The starting design is a 91-residue minibinder modelled against small nuclear ribonucleoprotein Sm D3 from Pichiaceae. All structures and changes in binding described here are computed, and none is measured in the lab.

Target: MGISVPIKLLNEAQGHIISLELNNGISYRGKLIEAEDNMNVQLKDVVVIGKDGSTQKASQVYIRGSQIQFFSLPEILVHAPMFETSKGQVSKKN

Starting design: SWEETERILLRLAEELREMLEAEGIKPKRQLIIVDPEGRIASLELTVQARKRGKKRSLIFIFQGKMEATEESFRRFINFAFRKINEIIQAQ

Backbone model:
């Protein structure tokens, strides 16, 4: 049960441009090529945004899931039927 | 106990909904998952907001290591609120 829903959402975002922010405040925006069950991700055509707002480009990056504070995923995924519910839920991963 | 933890998180989830709605951001889906073995919490949140008269929706997935205390969970929820609000208002 546990964490499977977030990885399912992330897998649905493959091929789309996503954004993410690391625990250290650095942000990445790029095309999601692959997501692993532990939330490790590979991005392509990446813009790296530093804490000071500076930008750098990278062709590919691999980011460990443990370093990611949050993802923001594209609007197109919101219309999939599996993502509609109005009430909060809490689950325990086992 | 898990029952106490679940009760706290359900209350905090409702508080997050109220805070977002006060800013004009409507949560459509909200799921919190806790891994007590790894001391990891994650929050999946789909929000809807209006920008320039159009409804726009965005999906957030937050995660973090934390102690299983109300204080830690509240900080996590408050952080998520701030980031969602920042990103939505910047659009």
């Amino acid at each position: 049960m546990g964490i499977s829903v977030p990885i399912k959402l992330l897998n649905e975002a493959q091929g789309h441009i996503i954004s993410l922010e690391l625990n250290n405040g650095i942000s990445y925006r790029g095309k999601l090529i692959e997501a692993e069950d532990n939330m490790n991700v590979q991005l392509k055509d990446v813009v790296v945004i530093g804490k000071d707002g500076s930008t750098q480009k990278a062709s590919q990056v691999y980011i460990r899931g443990s370093q990611i504070q949050f993802f923001s995923l594209p609007e197109i995924l919101v219309h999939a039927p599996m993502f509609e519910t109005s009430k909060g839920q809490v689950s325990k991963k086992n | 106990s898990w029952e106490e933890t679940e009760r706290i998180l359900l209350r905090l989830a409702e508080e997050l909904r109220e805070m977002l709605e006060a800013e004009g951001i409507k949560p459509k889906r909200q799921l919190i998952i806790v891994d007590p073995e790894g001391r990891i919490a994650s929050l999946e949140l789909t929000v809807q907001a209006r920008k320039r008269g159009k409804k726009r929706s965005l999906i957030f997935i937050f995660q973090g290591k934390m102690e299983a205390t109300e204080e830690s969970f509240r900080r996590f929820i408050n952080f998520a609120f701030r980031k969602i609000n920042e990103i939505i208002q910047a659009q």

The binder pairs with the target backbone in two regions. Its strand 3 runs along target Q69 to L73, with helix 2 lying over target Q69 and F70. Its strand 1 runs along target Q89 to K93, with helix 1 covering target V90. Each trial makes a change to the template, the best design so far, and is compared with it.

Trial 1 is R29->Y, in strand 1, where the arginine rests against target F83. Predicted affinity is diminished. The tyrosine meets target G88 instead and pairs its backbone with target Q89, while binder F60 loses contact with target F70. The new contacts may not repay those given up.

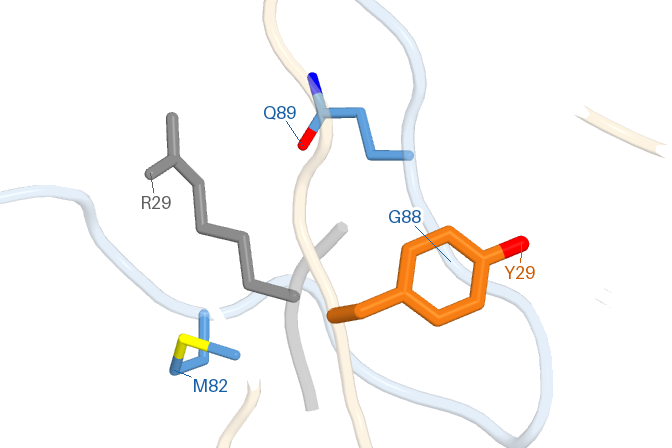
R29->Y near target M82, G88 and Q89, with the old side chain gray, the new one orange and target residues blue. Each close-up shows one of several predicted models, with close polar atoms joined by dashes; the text goes by what most predictions agree on, which may be fewer bonds.

Trial 2, I61->A, changes a strand 3 residue that touches target P6 and F71 and pairs with the F71 backbone. The predicted outcome is a large loss of affinity. The binder can no longer be placed reliably, probably because alanine is too small to fill this hydrophobic site.

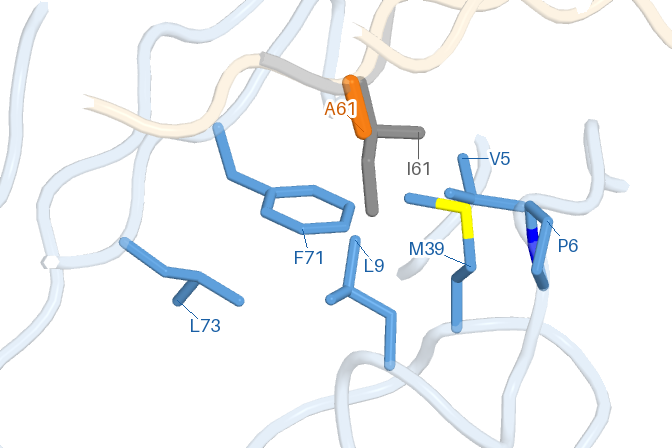
I61->A among target P6, L9, M39, F71 and L73.

Trial 3 is K28->L, in strand 1, where the lysine's backbone hydrogen-bonds to that of target T85. With leucine, the binder is expected to bind more tightly, and this becomes the template. L28 has no lasting target contact, although binder E44 now meets target V5 and P6. Any benefit seems indirect, and the contacts do not clearly explain it.

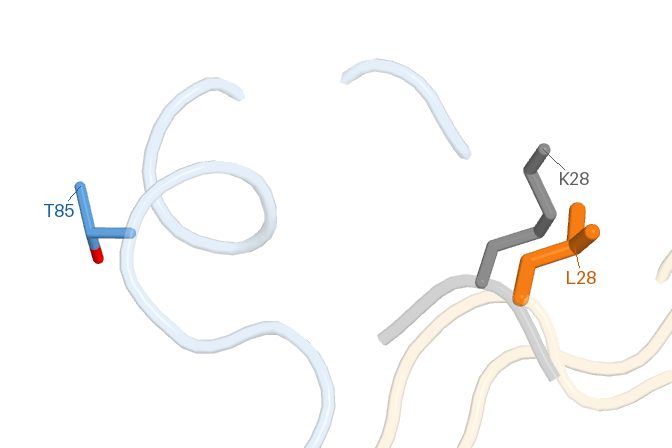
K28->L beside target T85.

Trial 4, K83->L, replaces a helix 2 lysine that forms a salt bridge with target E21 and lies against target F70. Predicted affinity falls far below the template's. No dependable binding arrangement emerges. Leucine's branched bulk may fit poorly here, though this trial alone cannot separate adding leucine from removing lysine.

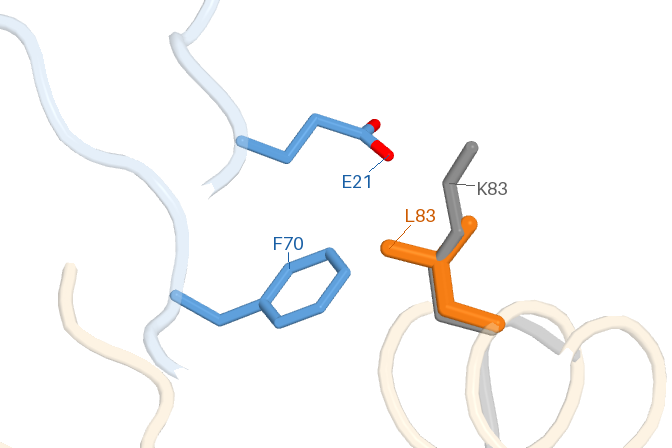
K83->L with target E21 and F70, the variant overlaid on the earlier pose.

Trial 5 is Q30->Y, in strand 1, where the glutamine pairs its backbone with target Q89. The prediction is a gain of affinity, and the change joins the template. Tyrosine keeps the pairing and adds contact with target G88, while neighboring contacts rearrange. Glycine leaves its backbone exposed, and a large side chain plausibly helps by covering it.

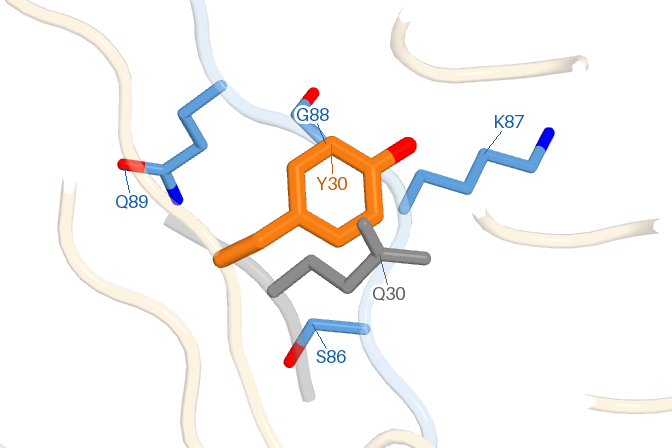
Q30->Y alongside target S86, K87, G88 and Q89.

Trial 6, I61->T, alters the isoleucine that now touches target P6, L9 and F71. With threonine, the binder is predicted to bind far more loosely. Its placement becomes uncertain. Threonine branches like isoleucine but is smaller and polar, which probably suits these nonpolar neighbors badly.

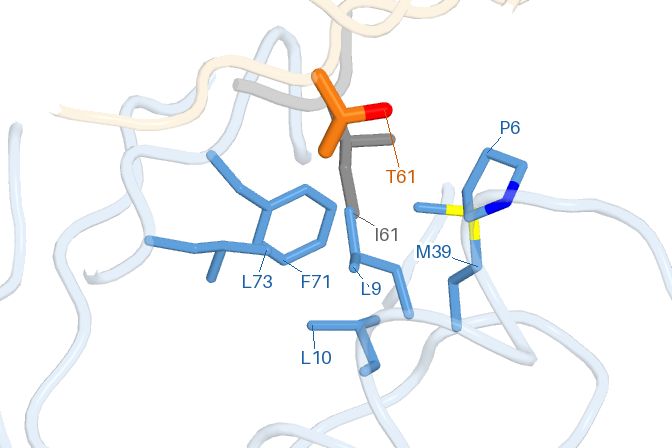
I61->T among target P6, L9, L10, M39, F71 and L73.

Trial 7, Y30->R, replaces the tyrosine lying on target G88 and paired with target Q89. Predicted affinity is about the same, and the template keeps tyrosine. The binder shifts, yet arginine preserves these interactions. This suggests that a long side chain can cover the glycine about as well as a ring.

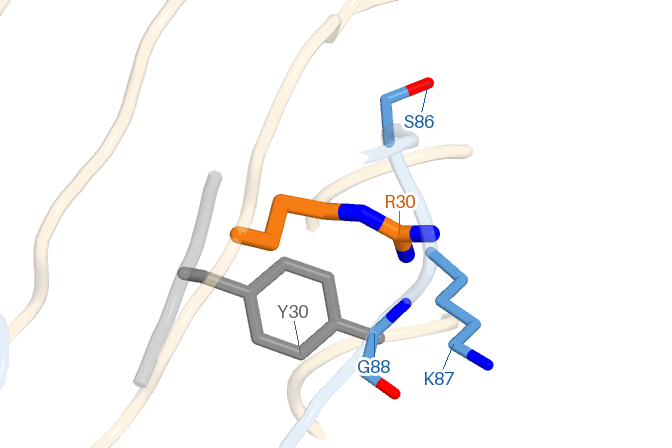
Y30->R alongside target S86, K87 and G88.

Trial 8 is L9->Y, in the binder's helix 1, where the leucine touches target V90. The computed outcome is a loss of affinity. Tyrosine still touches that valine, so the contacts offer no explanation. A rigid, bulky ring may simply be harder to accommodate.

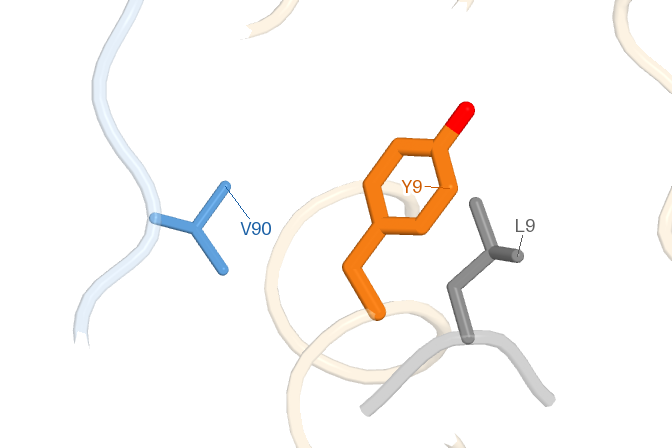
Binder L9->Y beside target V90.

Trial 9, L9->M, changes the same leucine against target V90. The binder is expected to bind much as before, and the template stands. Methionine keeps the contact, although binder I61 loses touch with target L9. A flexible nonpolar chain apparently substitutes for leucine better than tyrosine does.

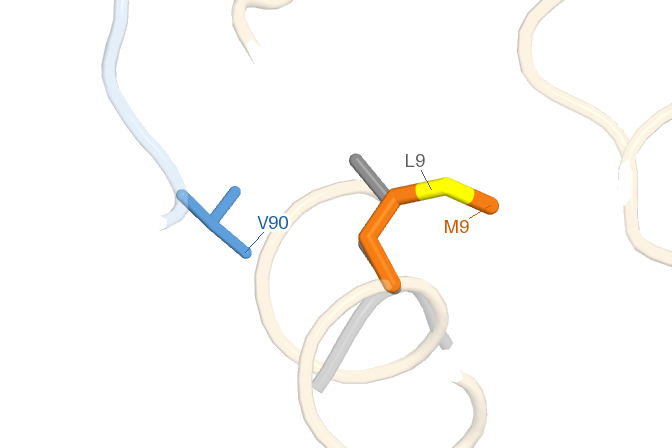
Binder L9->M beside target V90.

Trial 10 is Q63->A, in strand 3. The glutamine side chain hydrogen-bonds to the backbone of target G65 and I68 and rests on I68, while its own backbone pairs with target Q69. Predicted affinity is sharply diminished. Only the backbone pairing survives, suggesting that the side chain's hold on the target backbone matters.

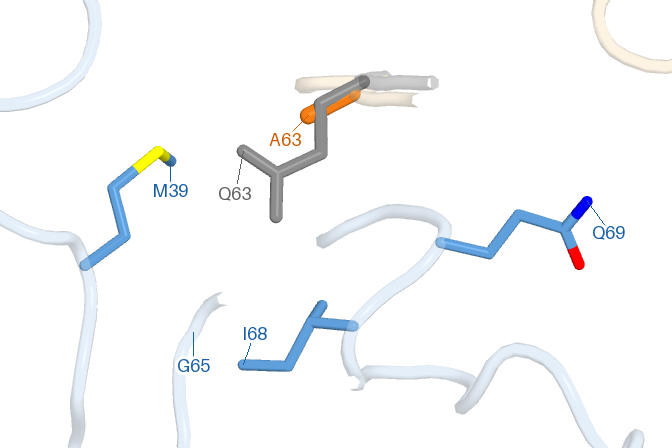
Q63->A near target M39, G65, I68 and Q69.

Trial 11, E44->T, changes a strand 2 glutamate that only grazes target P6. The predicted outcome is a gain of affinity, and the change is carried forward. Threonine lightly brushes target P6, L9 and F83, while binder R29, Y30 and L31 gain contact with target F83, Q89 and V5, respectively, and some other contacts lapse. Removing a charge beside a nonpolar patch may help, as may threonine's preference for strands.

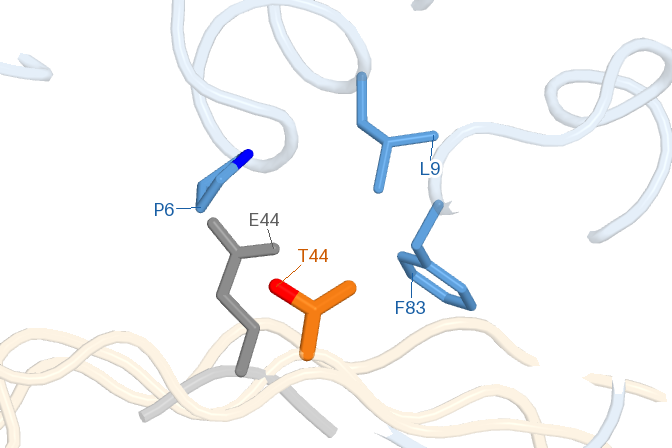
E44->T near target P6, L9 and F83.

Trial 12 is L10->K, at another helix 1 leucine that touches target V90. With lysine, the binder is predicted to bind about as before, so the template keeps leucine. Lysine also reaches the valine, presumably through the nonpolar part of its chain.

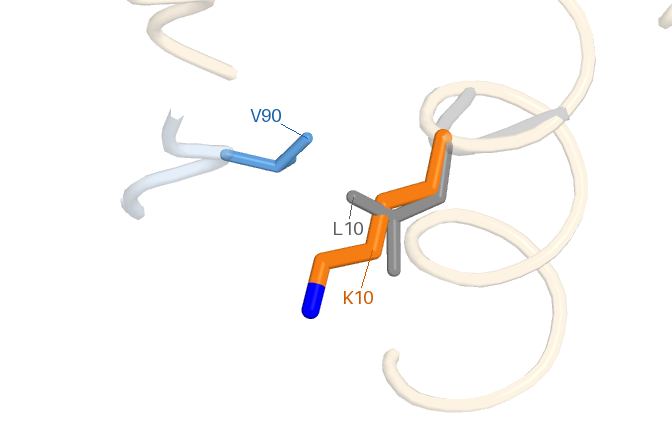
Binder L10->K beside target V90.

Trial 13, K83->A, returns to the lysine that bridges to target E21 and touches target F70. Predicted affinity is retained, and the template is unchanged. Alanine loses the salt bridge but still meets target F70. The bridge therefore seems dispensable, and the earlier loss more likely reflects leucine itself, although the template has changed in between.

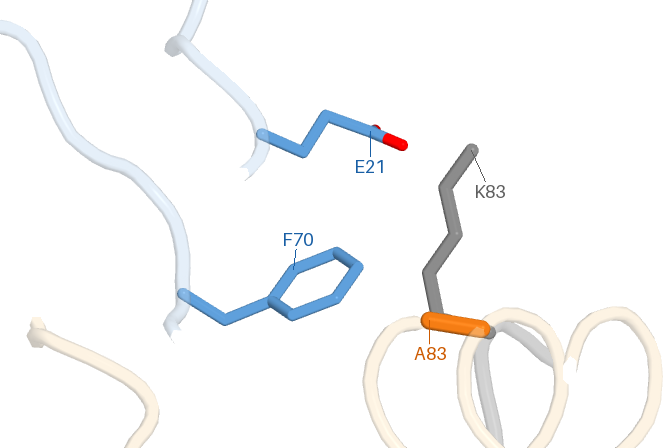
K83->A with target E21 and F70.

Trial 14 is Q63->N. The glutamine now touches target M39, besides hydrogen-bonding to target G65, I68 and Q69. The prediction is essentially no change in affinity, and glutamine stays. The shorter amide gives up target M39 and G65 but still bonds to target I68 and pairs with Q69, which appears to be enough.

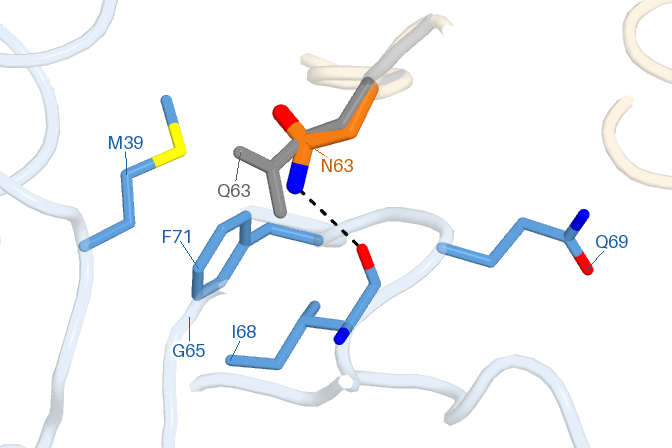
Q63->N near target M39, G65, I68, Q69 and F71.

Trial 15, K65->R, alters a loop lysine that skims target N23, S66 and I68. The binder is expected to bind much as it did, leaving the template in place. Arginine makes no persistent target contact, so this position probably contributes little.

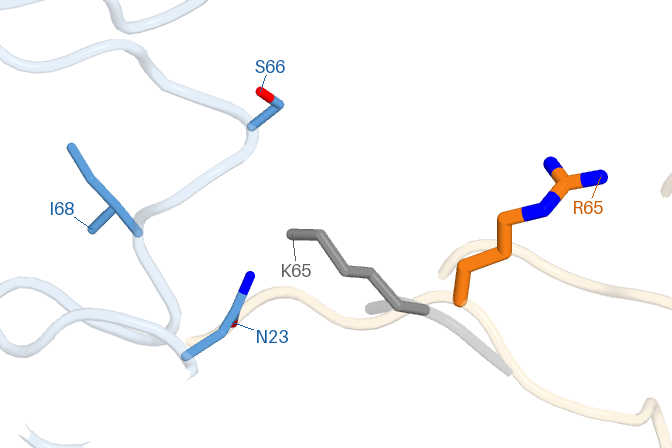
Binder K65->R near target N23, S66 and I68.

Trial 16 is I61->F, at the strand 3 isoleucine against target P6 and F71. Predicted affinity is greatly diminished. Phenylalanine keeps those contacts and the backbone pairing and also reaches target M39, but binder I33 loses target P6. Together with alanine and threonine, this suggests a site that needs a particular size and shape as well as hydrophobicity.

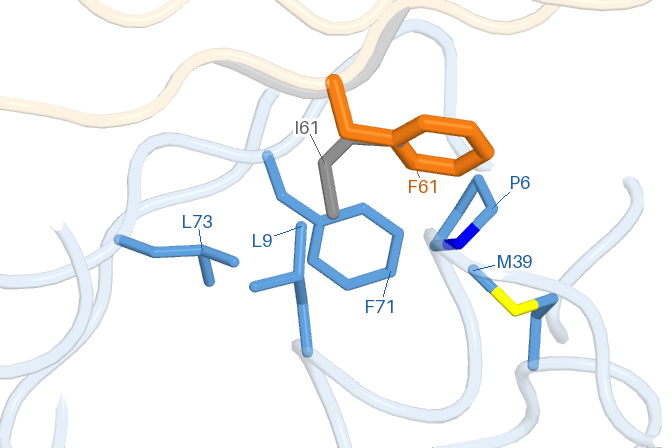
I61->F among target P6, L9, M39, F71 and L73.

Trial 17, F62->E, replaces the strand 3 ring that lies against target F70. The computed outcome is a large loss of affinity. The binder finds no reliable position on the target. Putting a charge against an aromatic surface probably costs both hydrophobic packing and the carboxylate's contact with water.

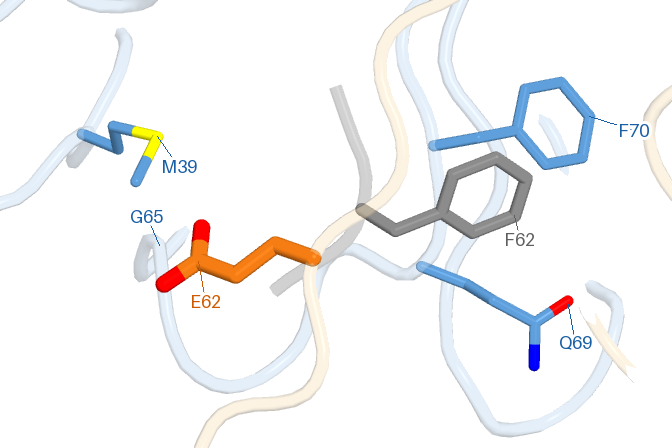
F62->E near target M39, G65, Q69 and F70.

Trial 18, F62->M, changes the same partner of target F70. With methionine, the binder is predicted to bind about as tightly, and the template keeps phenylalanine. Methionine maintains the contact, though binder F60 loses target S72. Nonpolar bulk seems to matter more here than aromaticity.

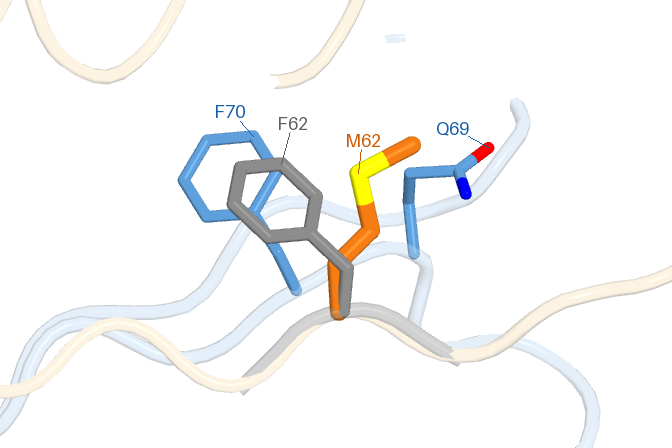
F62->M beside target Q69 and F70.

Trial 19 is Q63->T, at the glutamine that touches target M39 and hydrogen-bonds to target G65, I68 and Q69. Predicted affinity is retained, and the template stands. Threonine loses target G65, keeps the other partners and adds hydrogen bonding with target Q69, while binder I61 gains target L10. Glutamine, asparagine and threonine all bond to the target I68 backbone and alanine does not, so that bond is probably the important one.

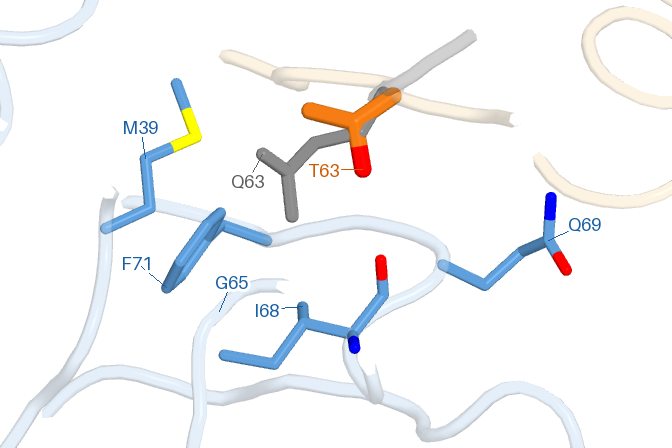
Q63->T near target M39, G65, I68, Q69 and F71.

The best design overall carries K28->L/Q30->Y/E44->T. It is predicted to bind far better than the starting design, and its interface is modelled with confidence.

Final design: SWEETERILLRLAEELREMLEAEGIKPLRYLIIVDPEGRIASLTLTVQARKRGKKRSLIFIFQGKMEATEESFRRFINFAFRKINEIIQAQ

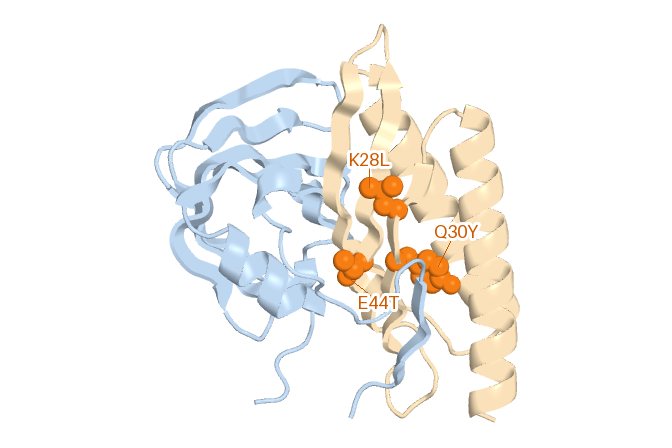
The whole final complex, with the target pale blue, the binder pale orange and the side chains that differ from the start as orange spheres.

The predictions favor a binder that pairs its strands with both target segments and has closely matched side chains on strand 3. Binder position 61 does best with isoleucine against target P6 and F71. Position 62 needs a sizeable nonpolar group, phenylalanine or methionine, on target F70, and position 63 needs a polar side chain that can hydrogen-bond to the target I68 backbone.

Around this core, the predictions favor tyrosine or arginine at binder position 30 over target G88, threonine rather than glutamate at 44, and leucine rather than lysine at 28. Against target V90, binder position 9 accepts leucine or methionine, and position 10 leucine or lysine. Binder position 83 accepts lysine or alanine, so its salt bridge appears optional. The binder substitutions to avoid most are alanine, threonine or phenylalanine at 61, glutamate at 62, alanine at 63 and leucine at 83, while tyrosine at 9 or 29 carries a smaller predicted cost.